# Shaping a minibinder against an iron-molybdenum cofactor biosynthesis protein

Our target was a gammaproteobacterial protein containing a dinitrogenase iron-molybdenum cofactor biosynthesis domain, and the sequence here may represent just one domain of it.

The target sequence: MELPDVERIGFGVIADKDEHAPVFSHSDRFWIVDLKRRKEVIWSEYRDNPYVQTCKEKYPNPSAIGDHPCDEELEIYRKIGEMLKDCKYVSGQNFGNYAADALEAAGTEAMMNFSHQPQEWVDSLIEARGYAGYRD

The starting binder, a minibinder of 64 residues: GREEKEKFIEKIEEQMEEYIEKAEEKLEEFAEEDDDDDDDVERLFRRFMIFMQFMMEILEEILQ

Let's begin with the site. At its centre lay a target strand carrying Met111 and Met112, followed by a loop with Phe114 and His116. To one side were the target's Ile65 and a polar helix bearing Asn97, Asp101 and Glu104. To the other were its Arg38 and a largely hydrophobic helical surface running from Trp121 to Tyr131. The binder laid two helices across this site, with the second making most of the contacts.

Every structure and outcome here was computed, with effects judged from the predicted interface and nothing measured in a laboratory. A script chose the replacements, all in the binder. Each candidate was built on and compared with the best design so far, which I'll call the reference.

## Around the target's Asn97 and Phe114

The first candidate carried Asp40Ala, early in the second helix, and the modelled interface was essentially unchanged. The aspartate had hydrogen-bonded to target Asn97 and rested against Ile65, whereas alanine only grazed Asn97. Those contacts were apparently dispensable, and the starting design remained the reference.

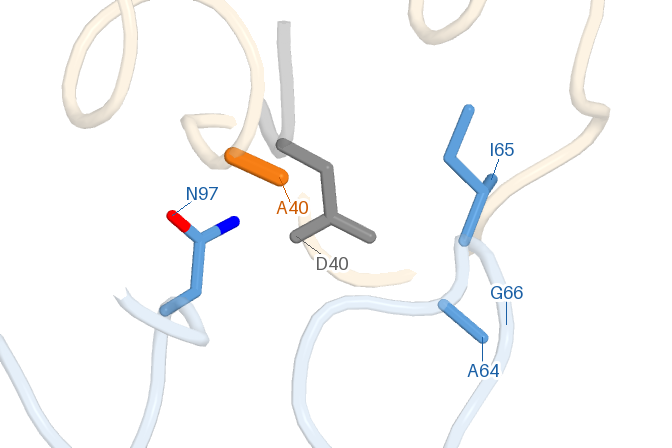
Asp40Ala, with the old side chain in gray, the new one in orange and target residues, including Ile65 and Asn97, in blue. Only one of the repeated predictions is pictured each time, with dashes for its possible hydrogen bonds; the description keeps to bonds found in a majority of the models.

Next came Ala23Tyr, in the first helix, and the modelled interface held steady. For all its extra bulk, tyrosine merely brushed target Phe114, as alanine had. Elsewhere, binder Lys26 gained a hydrogen bond to the target while binder Tyr19 lost one.

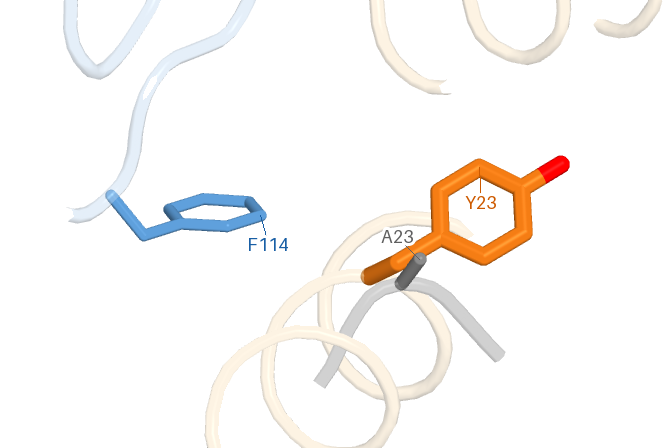
Ala23Tyr beside target Phe114.

With Phe48Met, in the middle of the second helix, the modelled interface improved. Phenylalanine had leaned on target Met112 and Phe114, and methionine kept only Met112. Over on the first helix, however, binder Lys11 formed a salt bridge with target Glu127, and binder Gln15 hydrogen-bonded to target His116. Perhaps removing the bulky ring let the helices settle differently. This candidate became the reference.

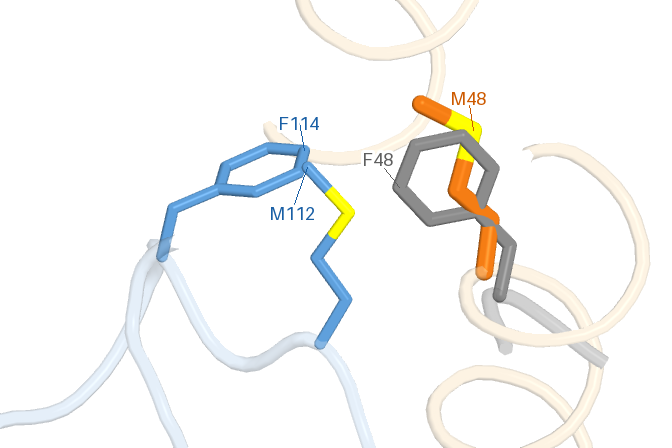
Phe48Met with target Met112 and Phe114.

Gly1Met/Asp40Leu/Gln53Asn made the modelled interface deteriorate. Leucine exchanged the hydrogen bond to target Asn97 for packing against Asn97 and Ile65, and binder Met48 slipped off target Met112. Binder position 1 still only skimmed target Tyr131, and position 53 had no lasting partner. A greasy side chain may sit poorly against an amide, but the leucine was never tested alone.

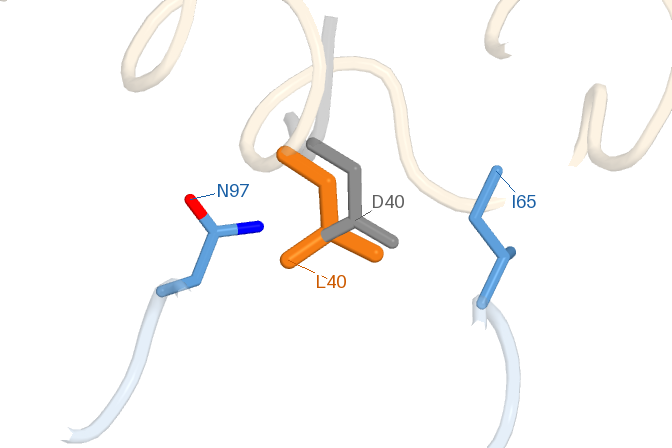
Asp40Leu next to target Ile65 and Asn97.

## The central patch at the target's Met111 and Trp121

When Arg2Ser/Arg43Lys/Phe51Tyr was tried, the modelled interface deteriorated. On the second helix, Lys43 preserved the salt bridge to target Asp101 but gave up arginine's packing on Asn97 and its hydrogen bond to that residue's backbone. Binder Tyr51 stayed against target Met111, Asn113 and Trp121 while losing His116, as did binder Gln15. Position 2 had no stable contact before or after, so suspicion fell on the other replacements.

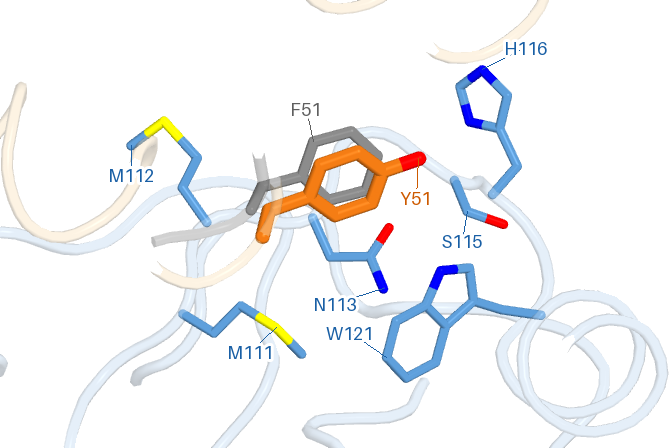
Phe51Tyr among target Met111, Asn113, His116 and Trp121.

Arg2Ser/Phe51Tyr/Ile62Ala left the modelled interface about level with the reference. This time tyrosine kept all of phenylalanine's partners and added a hydrogen bond to target His116. Near the binder's end, Ala62 scarcely reached target Ala128 and Tyr131, where isoleucine had packed. Notice that binder Arg43 was intact here. That suggests its loss hurt the previous candidate, although the two also differed at position 62.

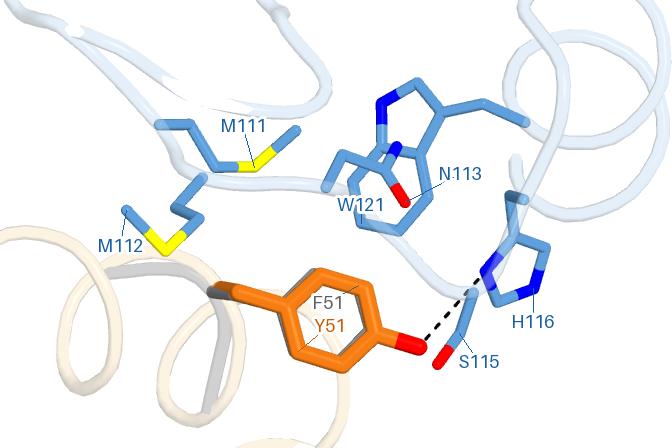
Phe51Tyr with target Asn113, Ser115, His116 and Trp121.

The next candidate combined Arg47Asp/Phe54Tyr/Ile62Leu, all on the second helix, and the modelled interface deteriorated sharply. Binder Arg47 had hydrogen-bonded to target Asn97 and the backbone of Phe95 while lying against Ala100 and Met112. Aspartate retained only Met112. Binder Tyr54 traded target Met111 for Arg38, and Leu62 kept isoleucine's partners. My leading suspect is the short, negative aspartate near an already acidic target helix, though its share could not be separated out.

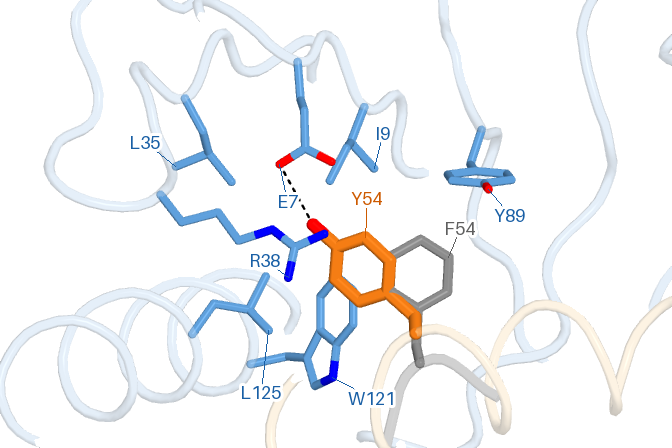
Phe54Tyr surrounded by target Arg38, Tyr89, Trp121 and Leu125.

## The target's Ala128 helix and the edges of the site

Ile58Met, late in the second helix, made no appreciable difference to the modelled interface. Isoleucine had hardly reached target Leu125 and Ala128, while the longer methionine settled against both and against Ser124. Meanwhile, the binder's Lys11 and Gln15 lost their links to target Glu127 and His116, so gains and losses may have cancelled.

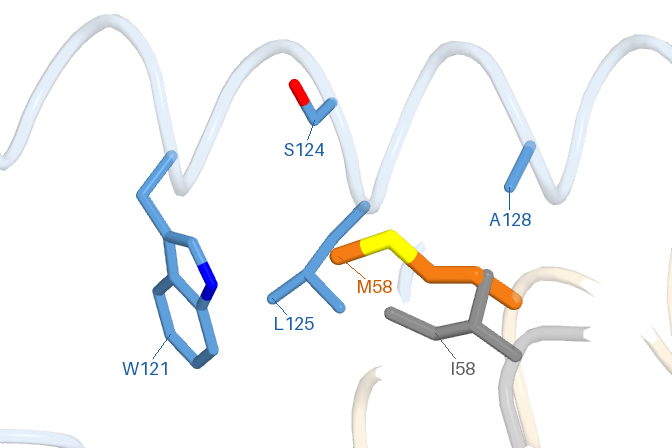
Ile58Met facing target Trp121, Ser124, Leu125 and Ala128.

After Lys11Tyr, in the first helix, the modelled interface deteriorated. The ring found target Ala128, but the salt bridge with Glu127 disappeared, and binder Gln15 let go of target His116. The new packing apparently did not make up for those polar contacts.

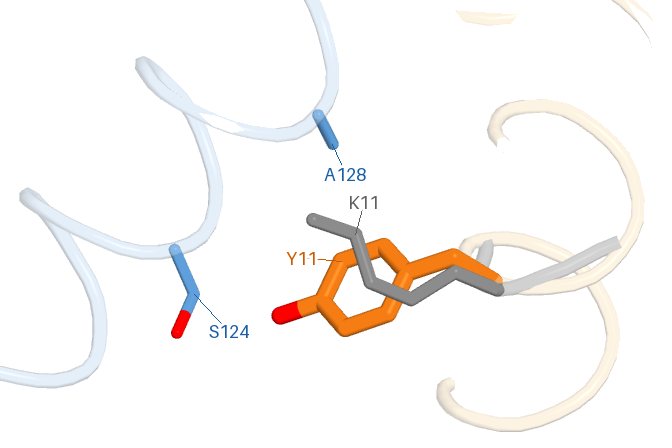
Lys11Tyr near target Ser124 and Ala128, with the old binder superimposed on the new pose.

Phe30Tyr/Glu33Met/Glu61Asn neither improved nor weakened the modelled interface to any clear degree. Late in the first helix, positions 30 and 33 rested on target Ile65 before and after. On the second helix, Asn61 stayed against target Tyr134 and added a hydrogen bond to it. These edges seemed to tolerate quite different chemistry.

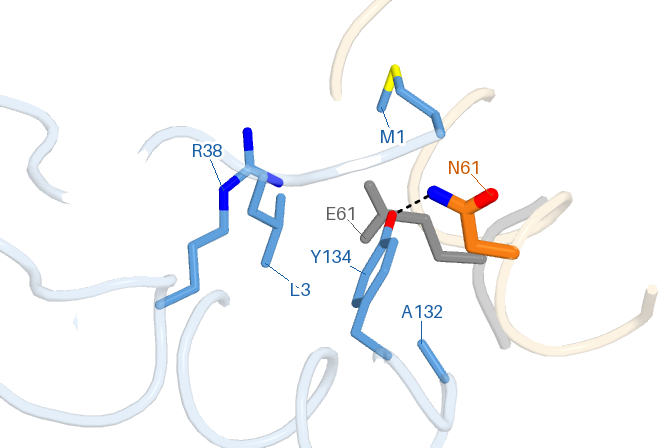
Glu61Asn with target Met1, Leu3, Ala132 and Tyr134.

## Along the target's central strand and loop

For Gln15His/Phe51Tyr/Phe54Asp, the result was a deterioration of the modelled interface. Binder His15 made new hydrogen bonds with target Ser115 and Glu120, and binder Tyr51 bonded to target His116. But where binder Phe54 had covered target Tyr89, Met111 and Trp121, aspartate reached only Trp121. Burying a charge is costly because it must shed its water, and that probably outweighed the added hydrogen bonds, though the aspartate was not tried alone.

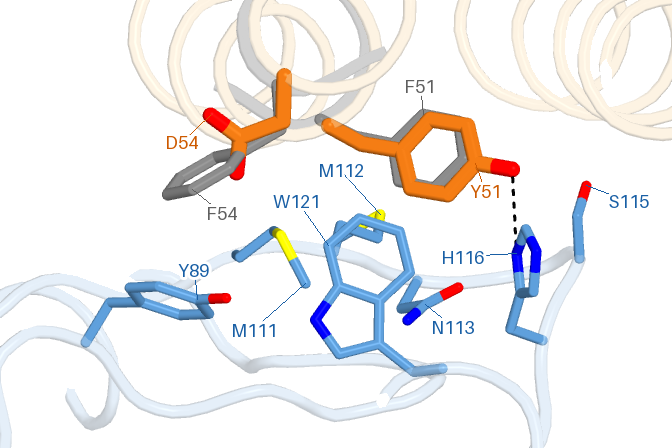
Phe51Tyr and Phe54Asp against target Tyr89, Met111, His116 and Trp121.

Then came Phe45His/Met48Ile/Gln64Ser, and the modelled interface improved. Neither position 45 in the second helix nor position 64 at the binder's tip engaged the target consistently, and Ile48 touched target Met112 less than methionine had. Elsewhere, binder Arg47 regained a backbone hydrogen bond with target Met112 and binder Lys5 reached target Tyr134, while binder Lys11 lost its salt bridge. The contacts offered no clear explanation. All three replacements passed into the new reference.

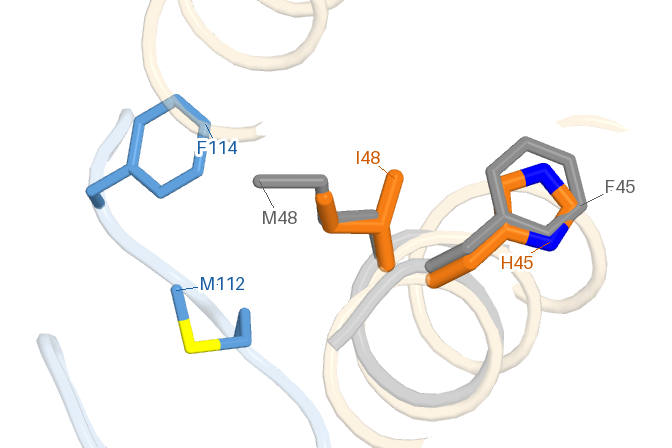
Met48Ile and Phe45His with target Met112 and Phe114.

With Ala23Gly, the modelled interface stayed much as it was. Both residues made only glancing contact with target Phe114. Glycine tends to loosen a helix, but no clear penalty appeared here, and the reference kept its alanine.

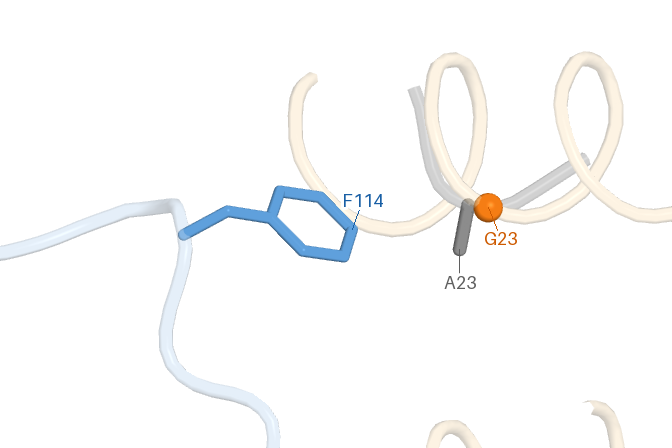
Ala23Gly opposite target Phe114.

## From the target's amino terminus across the central patch

Asp34Val/Ile58Met/Glu61Leu improved the modelled interface greatly. Binder Leu61 abandoned glutamate's salt bridge with target Arg129 and nestled among target Met1, Leu3 and Ala132. One helical turn away, binder Met58 lay against target Trp121, Ser124, Leu125 and Ala128, where isoleucine had made only marginal contact. Position 34, late in the first helix, had no steady partner in either form.

Remember that Ile58Met alone had been neutral on an earlier reference. Met58 and Leu61 may have formed a continuous hydrophobic surface, but no single replacement can take the credit. All three were carried forward as the reference.

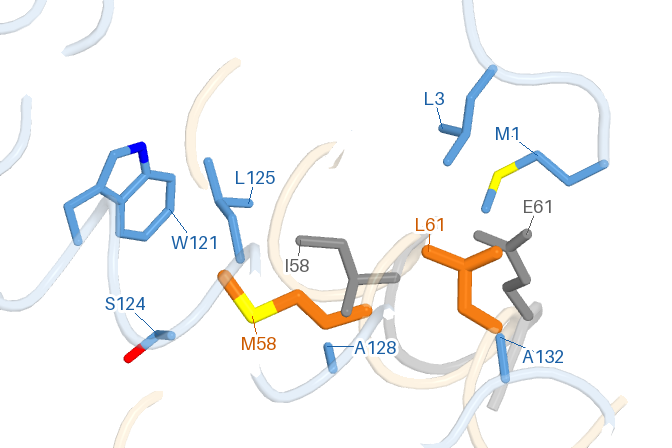
Glu61Leu and Ile58Met with target Met1, Leu3, Trp121, Leu125, Ala128 and Ala132.

Under Lys5Arg/Ala23Gly/Leu44Tyr, the modelled interface deteriorated. The first-helix positions behaved as before, with Arg5 on target Tyr131 and Gly23 just brushing target Phe114. On the second helix, Tyr44 kept leucine's contact with target Met112 and hydrogen-bonded to Asn94. Its binder neighbours Asp40, Arg46 and Arg47, however, lost interactions with target Asn97, Glu104 and Phe95, respectively. The larger ring may have nudged them aside, although the other replacements could have contributed.

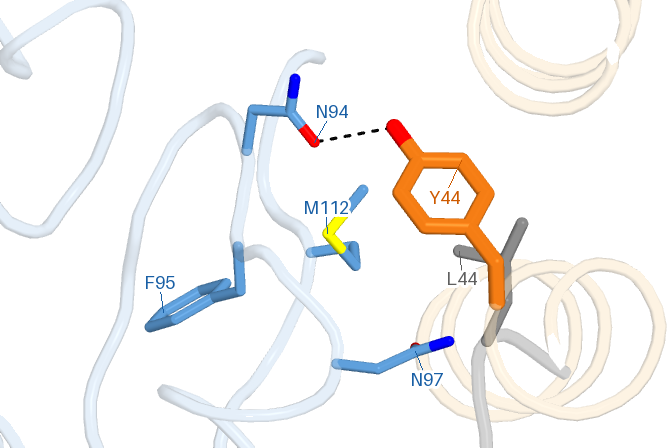
Leu44Tyr among target Asn94, Phe95, Asn97 and Met112.

Arg43Lys/Phe51Leu/Ile62Ala caused the modelled interface to deteriorate. Each replacement trimmed a side chain on the second helix. Lys43 held target Asp101 but lost Asn97, Leu51 no longer reached target Ser115 or His116, and Ala62 nearly withdrew from target Ala128 and Tyr131. Both candidates containing Lys43 had now fallen behind, which hinted that positive charge alone was not enough there.

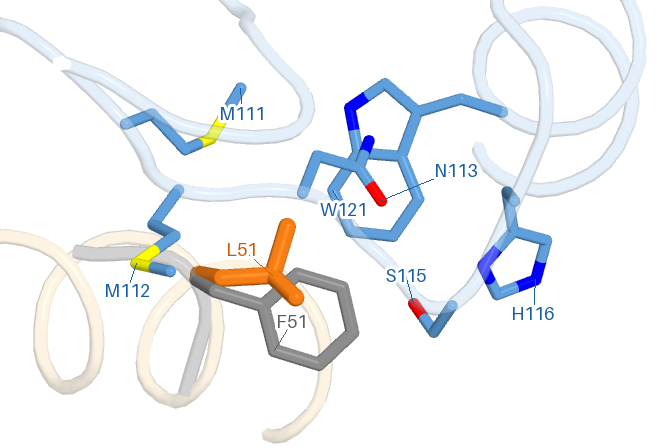
Phe51Leu beside target Met111, Ser115, His116 and Trp121.

## Beside the target's Arg38

Glu57Tyr was tried alone, late in the second helix, and the modelled interface deteriorated. Glutamate had rested on target Met1 and formed a salt bridge with Arg38. Tyrosine packed more broadly, against target Met1, Leu3 and Arg38, but a neutral ring seemed a poor substitute for the charge pair.

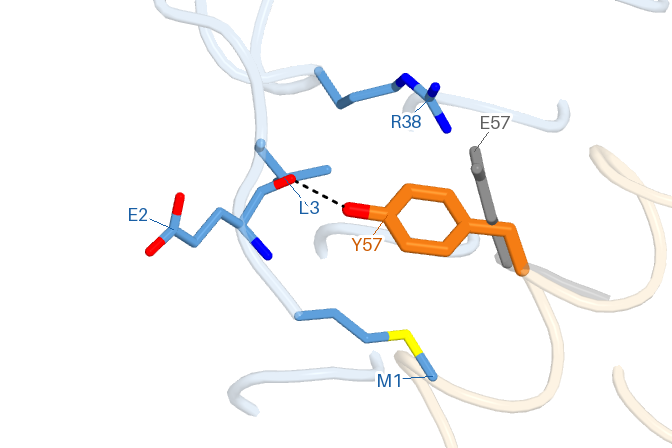
Glu57Tyr with target Met1, Glu2, Leu3 and Arg38.

And Glu57Asp? The modelled interface deteriorated here too. Aspartate kept the negative charge and the contact with target Met1, yet the salt bridge to Arg38 was gone, and binder Phe51 also lost target Ser115 and His116. Aspartate is one methylene shorter than glutamate, so this position probably needed reach as well as charge.

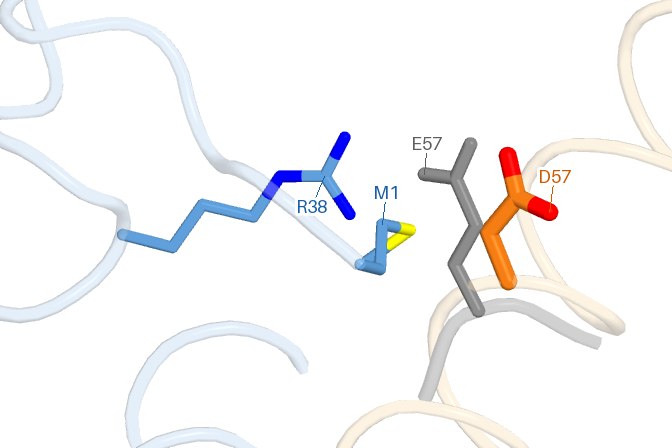
Glu57Asp near target Met1 and Arg38.

## The whole interface

The best design overall was the candidate that introduced Asp34Val/Ile58Met/Glu61Leu. Relative to the start, it also carried Phe45His/Phe48Ile/Gln64Ser. Its modelled interface had improved greatly over the starting one and was predicted with confidence, though whether it binds remains unknown.

The final sequence: GREEKEKFIEKIEEQMEEYIEKAEEKLEEFAEEVDDDDDDVERLHRRIMIFMQFMMEMLELILS

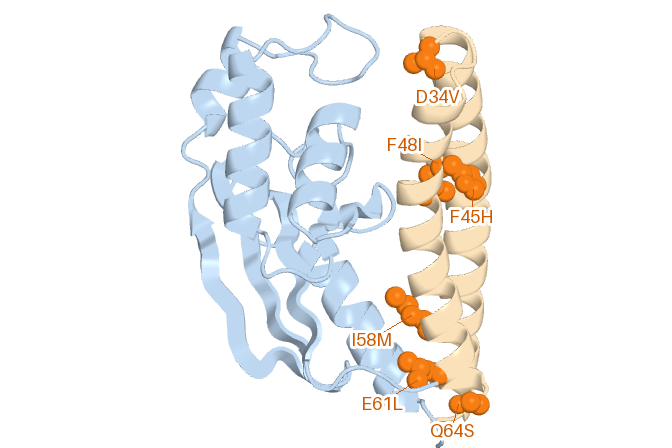
The final complex, with the target in pale blue, the binder in pale orange and side chains that differ from the start as orange spheres.

So what did this target want from a binder? The predictions favored a hydrophobic stripe along the second helix. Binder Phe51 and Phe54 covered the patch around target Met111 and Trp121, and binder Met58, Leu61 and Ile62 extended that surface toward target Leu125, Tyr131 and Leu3. Tyrosine could be tolerated at position 51, while position 48 did better with a nonaromatic hydrophobic residue. On the first helix, Phe8 and Tyr19 lay against target Tyr131 and Phe114, respectively, though neither was ever replaced.

Around that stripe, the predictions favored long, charged binder side chains: Arg43 for target Asp101 and Asn97, Arg47 between target Asn97 and Met112, and Glu57 for target Arg38. The evidence was cleanest for Glu57, since the arginines were only replaced in combinations.

The predictions argued against shortening or neutralizing Glu57, against tyrosine at position 11 and, less directly, against aspartate at 47 or 54 and lysine at 43. Extra hydrogen bonds alone were no guide to predicted binding. The favored design extended the hydrophobic surface while keeping the central rings, both of those arginines and Glu57 in place.